Scientist: The target is a STAS domain-containing protein from Streptomyces. Its site is a mostly helical surface with adjoining loops, mixing nonpolar, polar and charged side chains.

The target sequence is: MSSASESLGAQYAKNGIWVVSAQGDLDLRSLPPLRHALEGAAHEHEVVVLDAGAVTFTDSSALNLLLTAHRLTTLRIAAAPDQLRELLEITGTDQVLHLYPTLDEALNPTG

The starting minibinder is: PTEADRELERAARPAIAAVRREFKIVVDRFLRDPSDESFDAIIDATVEYAREFRIIFRYLHDRGELEAAAQ

Predicted structure:
Amino acid sequence: MSSASESLGAQYAKNGIWVVSAQGDLDLRSLPPLRHALEGAAHEHEVVVLDAGAVTFTDSSALNLLLTAHRLTTLRIAAAPDQLRELLEITGTDQVLHLYPTLDEALNPTG
Amino acid sequence: PTEADRELERAARPAIAAVRREFKIVVDRFLRDPSDESFDAIIDATVEYAREFRIIFRYLHDRGELEAAAQ
């Protein structure tokens, strides 16, 4: 069975930080498994990294999820594609959310 | 660019303006006075402006496809 959700990828700990990978289209139909994983991680961890490097499409429901997760924990967003980054800049939510160009930087933010 | 591309851009401009204006209000409020209530206002705006977001993201995606193809 292929994973019909497709928005939720791997979950793992690296450098003591929980990582949730996202992939493909992030929209109202695909988000429930990713939402459950992020909310679960937010209850268990003070910092969660979302690896967005394989994300291809988003809409407002994805932005809603990112903000909701950040309210629950410290969310670091790694490797967001250009279209998502520009949307965050248009809304000004890049001033609220923590964006990192790469997964490595999200895991080691002080450089 | 096709007429469909020009139509998409025309639709996107008002949506971008609306989102910029309305989100500036709620984001600036949060940055000035952080609280659950001011953060929730930002979250609520993502629901209130869902149609505008769909227009904007489609435009950004289509523009990005054109830029990638031009390389």

Colleague: The binder faces that site with two helices. All the structures and binding effects here come from computation rather than measurement.

Scientist: What does R54N do, in the binder's second helix?

Colleague: It is predicted to be tolerated. The arginine has no stable partner, while asparagine hydrogen-bonds to the backbone of target S60. That brings no clear benefit, so the start remains our working design, the one each mutant is built on and compared with.

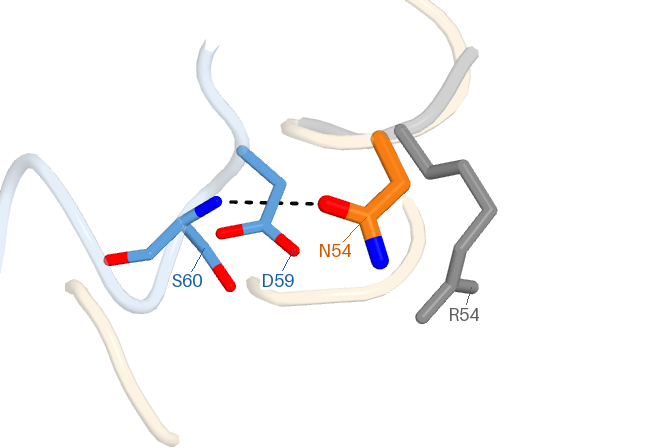
R54N near target D59 and S60, with the old side chain gray, the new one orange and target residues blue. Dashes in these pictures mark polar contacts in a single prediction; a bond that most other predictions lack is treated as absent in the text.

Scientist: And D36N with F53L, in the same helix?

Colleague: This mutant is more likely to bind, by the model, and becomes the working design. Binder N36 still lies against target R71, without aspartate's salt bridge. Binder F53 touches target S60, L63, L87 and T91, whereas leucine keeps only L63. Meanwhile binder I56 gains target L87 and I90, and binder I43 reaches R71. A smaller side chain may let the helix settle better, but this comparison cannot separate the two mutations.

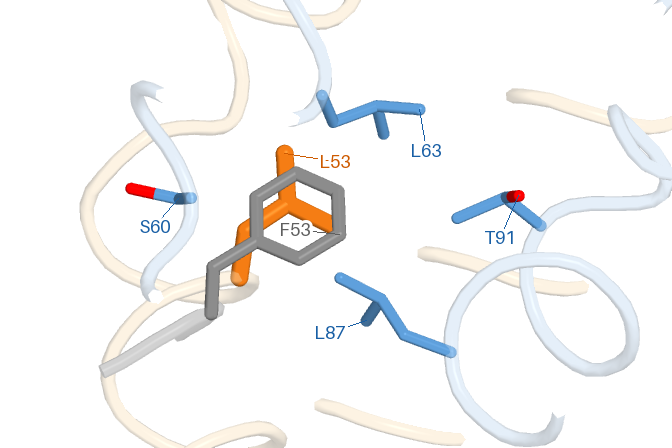
F53L with target S60, L63, L87 and T91.

Scientist: How does F23W fare, in the first helix?

Colleague: It is predicted to be very damaging, so F23 stays. Both rings contact target T91 and T93, but with tryptophan, binder L53 loses target L63 and binder I56 loses target I90. The larger ring may hold the neighboring helix away.

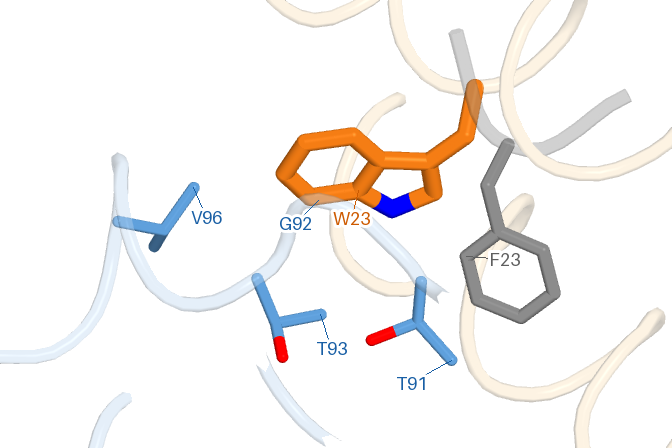
F23W with target T91, G92, T93 and V96.

Scientist: What about N36I?

Colleague: By the model, that mutant is far less likely to bind, and it is dropped. Asparagine rests against target R71, while isoleucine finds no lasting contact. The binder shifts, and its F23, I43 and L53 lose target T93, R71 and L63, respectively. This position seems to need a polar side chain.

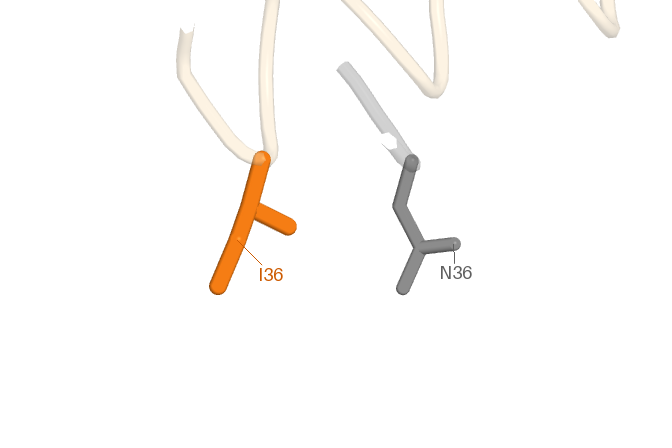
N36I, with the old binder laid onto the new pose.

Scientist: What happens with F57G, in the binder's second helix?

Colleague: It is predicted to be advantageous and joins the working design. The binder's phenylalanine contacts target F57, T58, D59 and Q83; glycine instead makes a backbone hydrogen bond to Q83. Glycine usually costs helix stability, so perhaps removing a bulky ring beside this largely polar patch outweighs that cost.

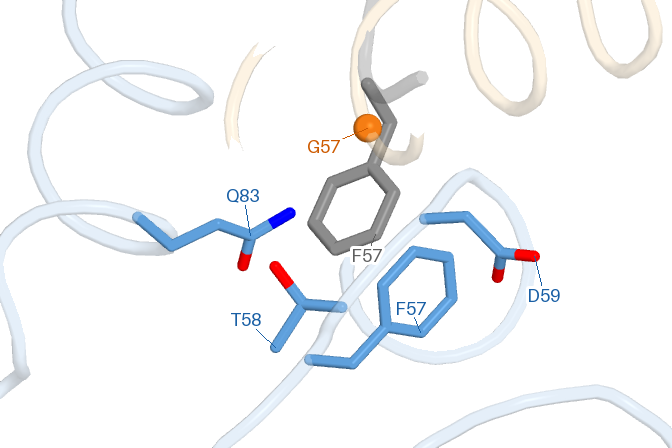
Binder F57G with target F57, T58, D59 and Q83.

Scientist: Suppose N36D puts the aspartate back?

Colleague: The prediction is that it is tolerated, and N36 stays. Aspartate keeps the contact with target R71 and restores the salt bridge, to no clear effect. That suggests F53L drives the earlier paired gain, though the background now includes G57.

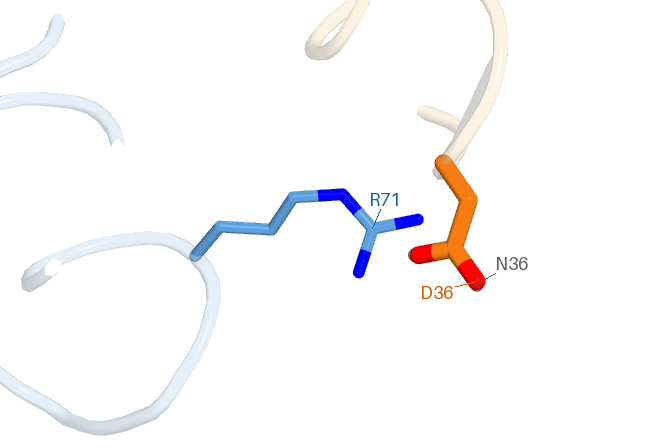
N36D beside target R71.

Scientist: And R54N on this working design?

Colleague: It is about as likely to bind, by the model. Arginine only grazes target D59, whereas asparagine sits against it and hydrogen-bonds to both the backbone and side chain of target S60. Binder D40 loses its packing against target R71. The added bonds give no net gain, and R54 remains.

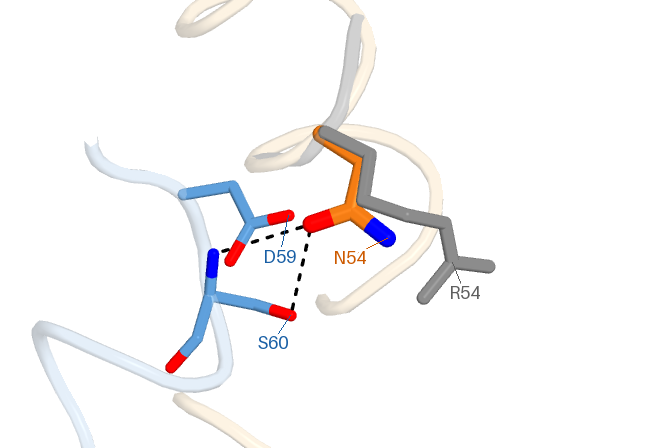
R54N with target D59 and S60.

Scientist: What does F39L do, early in the second helix?

Colleague: It is predicted to be tolerated, though it is not carried forward. Phenylalanine spans target L67, H70, R71 and V96, and leucine retains H70 and R71. A smaller hydrophobic side chain apparently suffices.

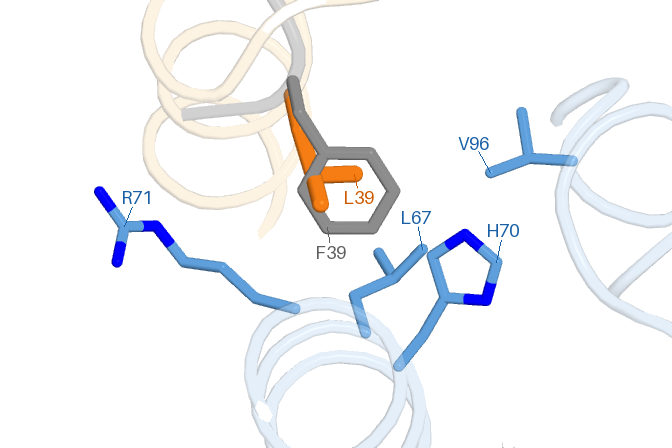
F39L with target L67, H70, R71 and V96.

Scientist: And L60M, farther along that helix?

Colleague: The model makes binding about equally likely, so leucine stays. Both side chains touch target E86 and L87, and methionine trades target I90 for Q83. It looks like an even exchange between similarly sized nonpolar groups.

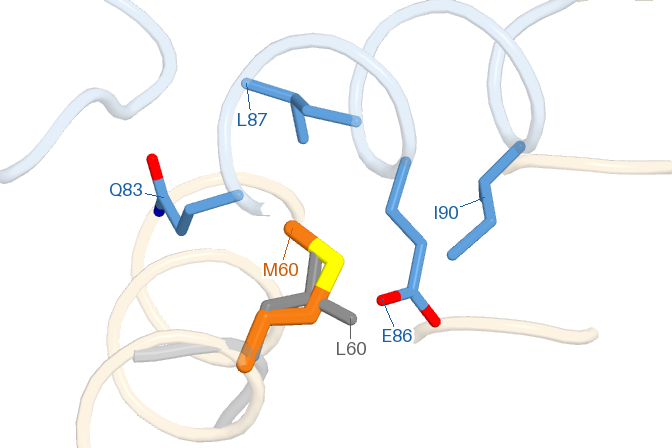
L60M with target Q83, E86, L87 and I90.

Scientist: What about the nearby charge reversal, D62R?

Colleague: That mutation is predicted to be advantageous, and the working design takes it on. Neither side chain holds a contact with the target, although binder I16 now meets target I90. An effect on overall charge or on the binder's own helix is possible, but the contacts do not establish the cause.

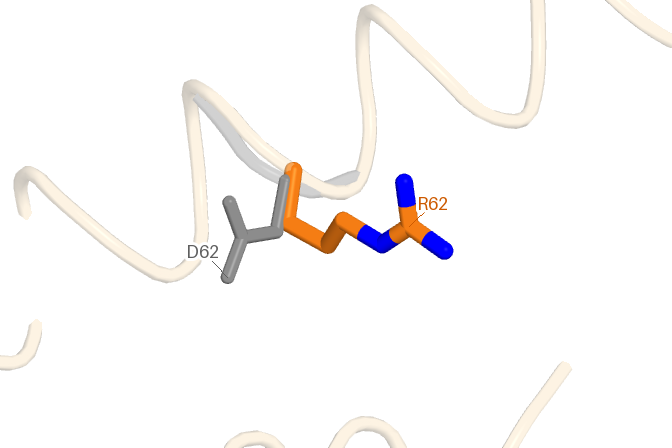
D62R on the binder.

Scientist: How does T46W fare, in the middle of the second helix?

Colleague: The model rates it much less likely to bind, and T46 is retained. Threonine fits against target L63 and N64 and hydrogen-bonds to N64. Tryptophan contacts target S60 and L63 but loses that bond, while binder I42 and I43 come off target L67 and binder D40 stops packing against target R71. The rigid ring probably wedges the surfaces apart.

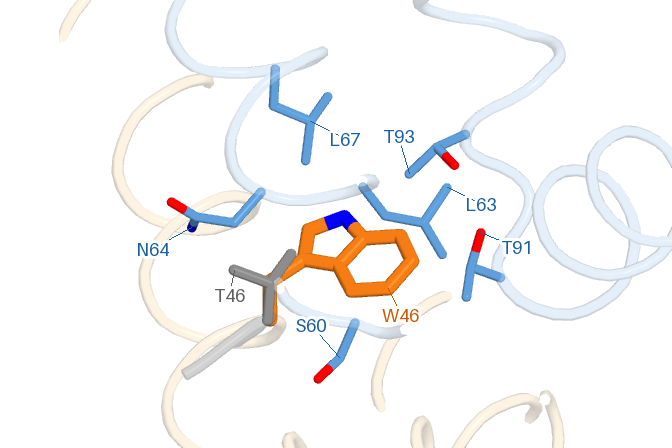
T46W with target S60, L63, N64, L67, T91 and T93.

Scientist: And I43H, a turn earlier?

Colleague: It is predicted to be tolerated. Isoleucine lies against target L67 and R71; histidine instead touches target N64 and hydrogen-bonds to it and T68. Other contacts rearrange: binder R54 gains a salt bridge to target D59, for instance, while binder F39 loses target V96. Polar bonds may offset the lost packing, and I43 stays.

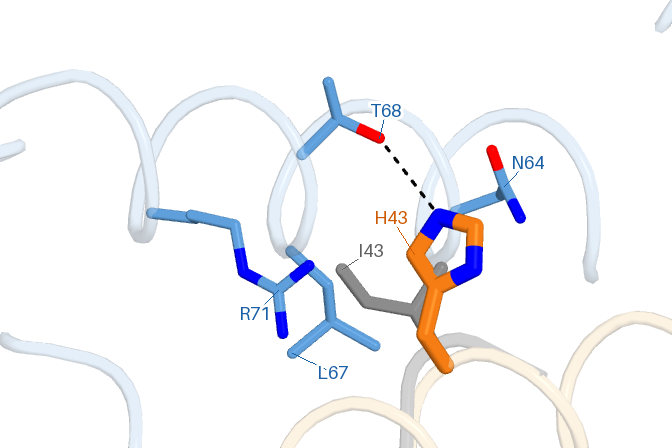
I43H with target N64, L67, T68 and R71.

Scientist: What about T2S, in the binder's opening loop?

Colleague: Binding is no more or less likely, by the model. Neither residue engages the target, which fits the lack of effect, and threonine remains.

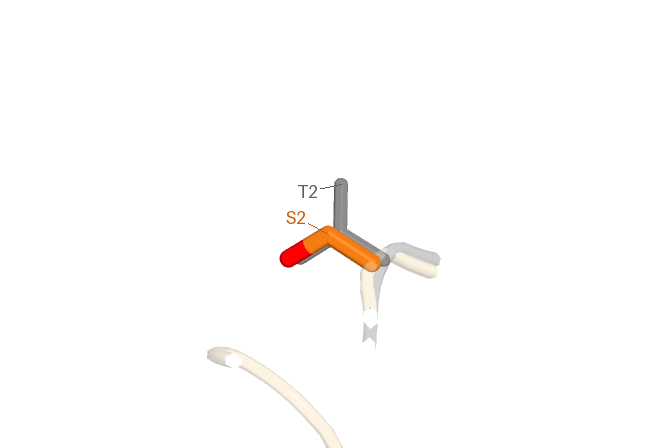
T2S on the binder.

Scientist: What does N36D do with R62 present?

Colleague: Again it is predicted to be tolerated and is not adopted. Both residues touch target R71, and aspartate's added salt bridge offers no evident advantage.

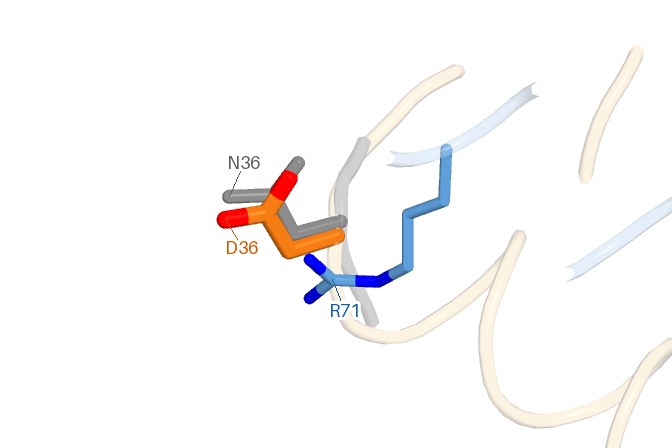
N36D with target R71.

Scientist: And D40Q together with R54L, both in the second helix?

Colleague: The pair leaves binding about as likely, by the model, so neither is kept. Binder Q40 replaces aspartate's packing and salt bridge at target R71 with a hydrogen bond, and binder N36 loses R71. Binder L54 rests on target D59, which arginine only brushes. The mutations could each be neutral, or could cancel.

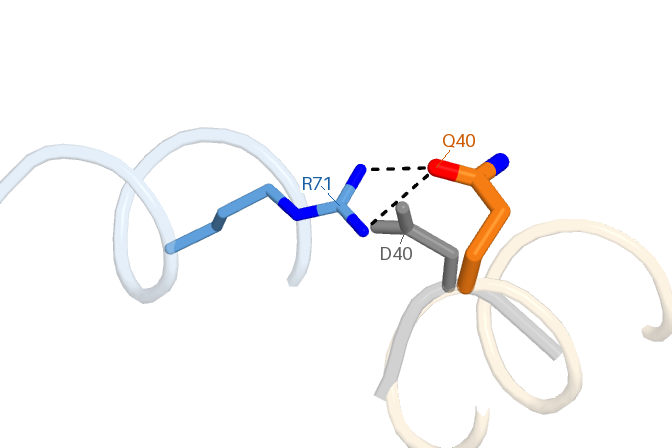
D40Q beside target R71.

Scientist: How about N36E with H61M, toward opposite ends of that helix?

Colleague: Together they are predicted to be tolerated, leaving the working design unchanged. Glutamate preserves the contact with target R71 and adds a salt bridge, while methionine leans on target F57 as histidine does. Keeping both partners may explain why little changes.

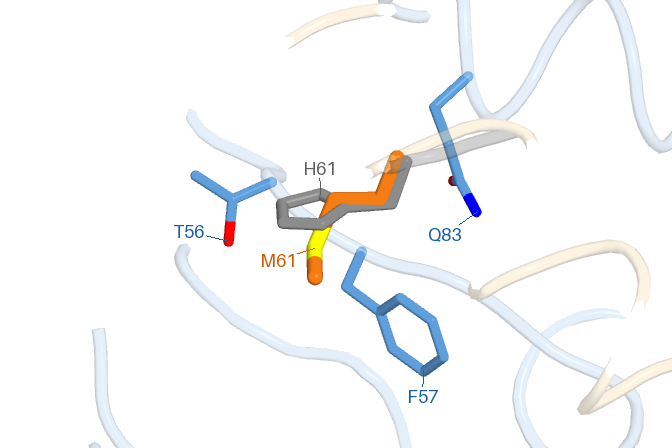
H61M with target T56, F57 and Q83.

Scientist: What does T46Q do?

Colleague: This mutant is about as likely to bind, by the model, and T46 stays. Glutamine keeps threonine's contacts with target L63 and N64, including the hydrogen bond, then adds bonds to target S60 and packing against L67. A flexible polar chain seems to fit where tryptophan does not, though its extra contacts bring no clear gain.

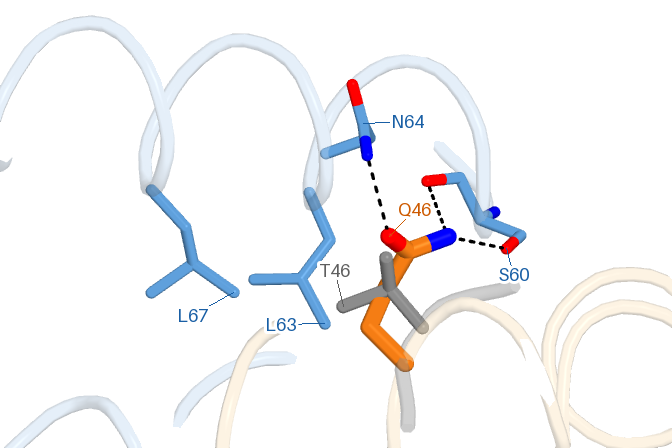
T46Q with target S60, L63, N64 and L67.

Scientist: And L60I?

Colleague: It is predicted to be tolerated, without displacing leucine. Like methionine, isoleucine keeps target E86 and L87 and swaps I90 for Q83. Binder H61 gains a hydrogen bond to the backbone of target T56, while binder D40 loses packing against target R71. Several nonpolar shapes appear to serve here.

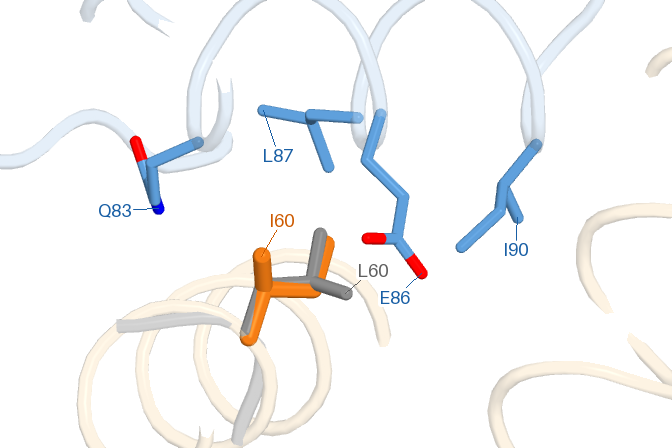
L60I with target Q83, E86, L87 and I90.

Scientist: Which design ranks highest overall?

Colleague: The one carrying D36N, F53L, F57G and D62R. By the model, it is far more likely to bind than the start, and its interface is predicted with confidence.

Its sequence is: PTEADRELERAARPAIAAVRREFKIVVDRFLRDPSNESFDAIIDATVEYARELRIIGRYLHRRGELEAAAQ

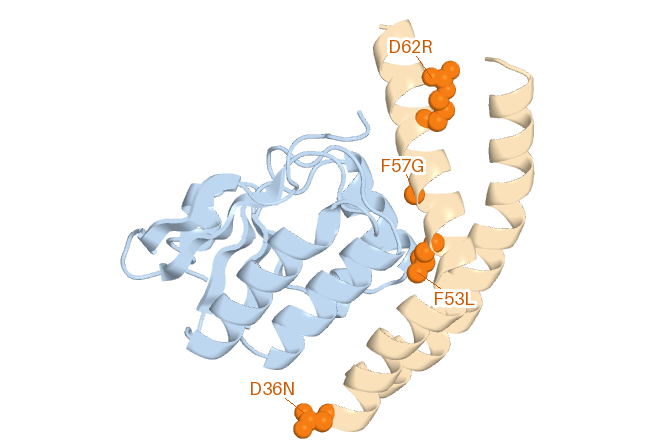
The whole final complex, with the target pale blue, the binder pale orange and side chains that differ from the start as orange spheres.

Scientist: So what does this target want from a binder?

Colleague: The predictions favor a hydrophobic face without excess bulk. In the first helix, binder I16, V19, F23, V27 and F30 cover the target from I90 to V96. In the second, binder F39, I42 and I43 gather around target L67, binder L53 meets target L63, and binder I56 and L60 cover target L87 and I90. There is some latitude, with leucine accepted at binder position 39, histidine at 43, and methionine or isoleucine at 60.

Around that face, they favor a polar binder residue at 36 beside target R71, threonine or glutamine at 46 bonding to target N64, glycine over phenylalanine at 57, and arginine over aspartate at 62. Binder R20, D40 and R63 form salt bridges with target E89, R71 and E86, respectively, but adding more polar bonds brings little predicted benefit. The choices to avoid are tryptophan at binder positions 23 and 46 and isoleucine at 36, each of which costs modelled contacts elsewhere along the interface.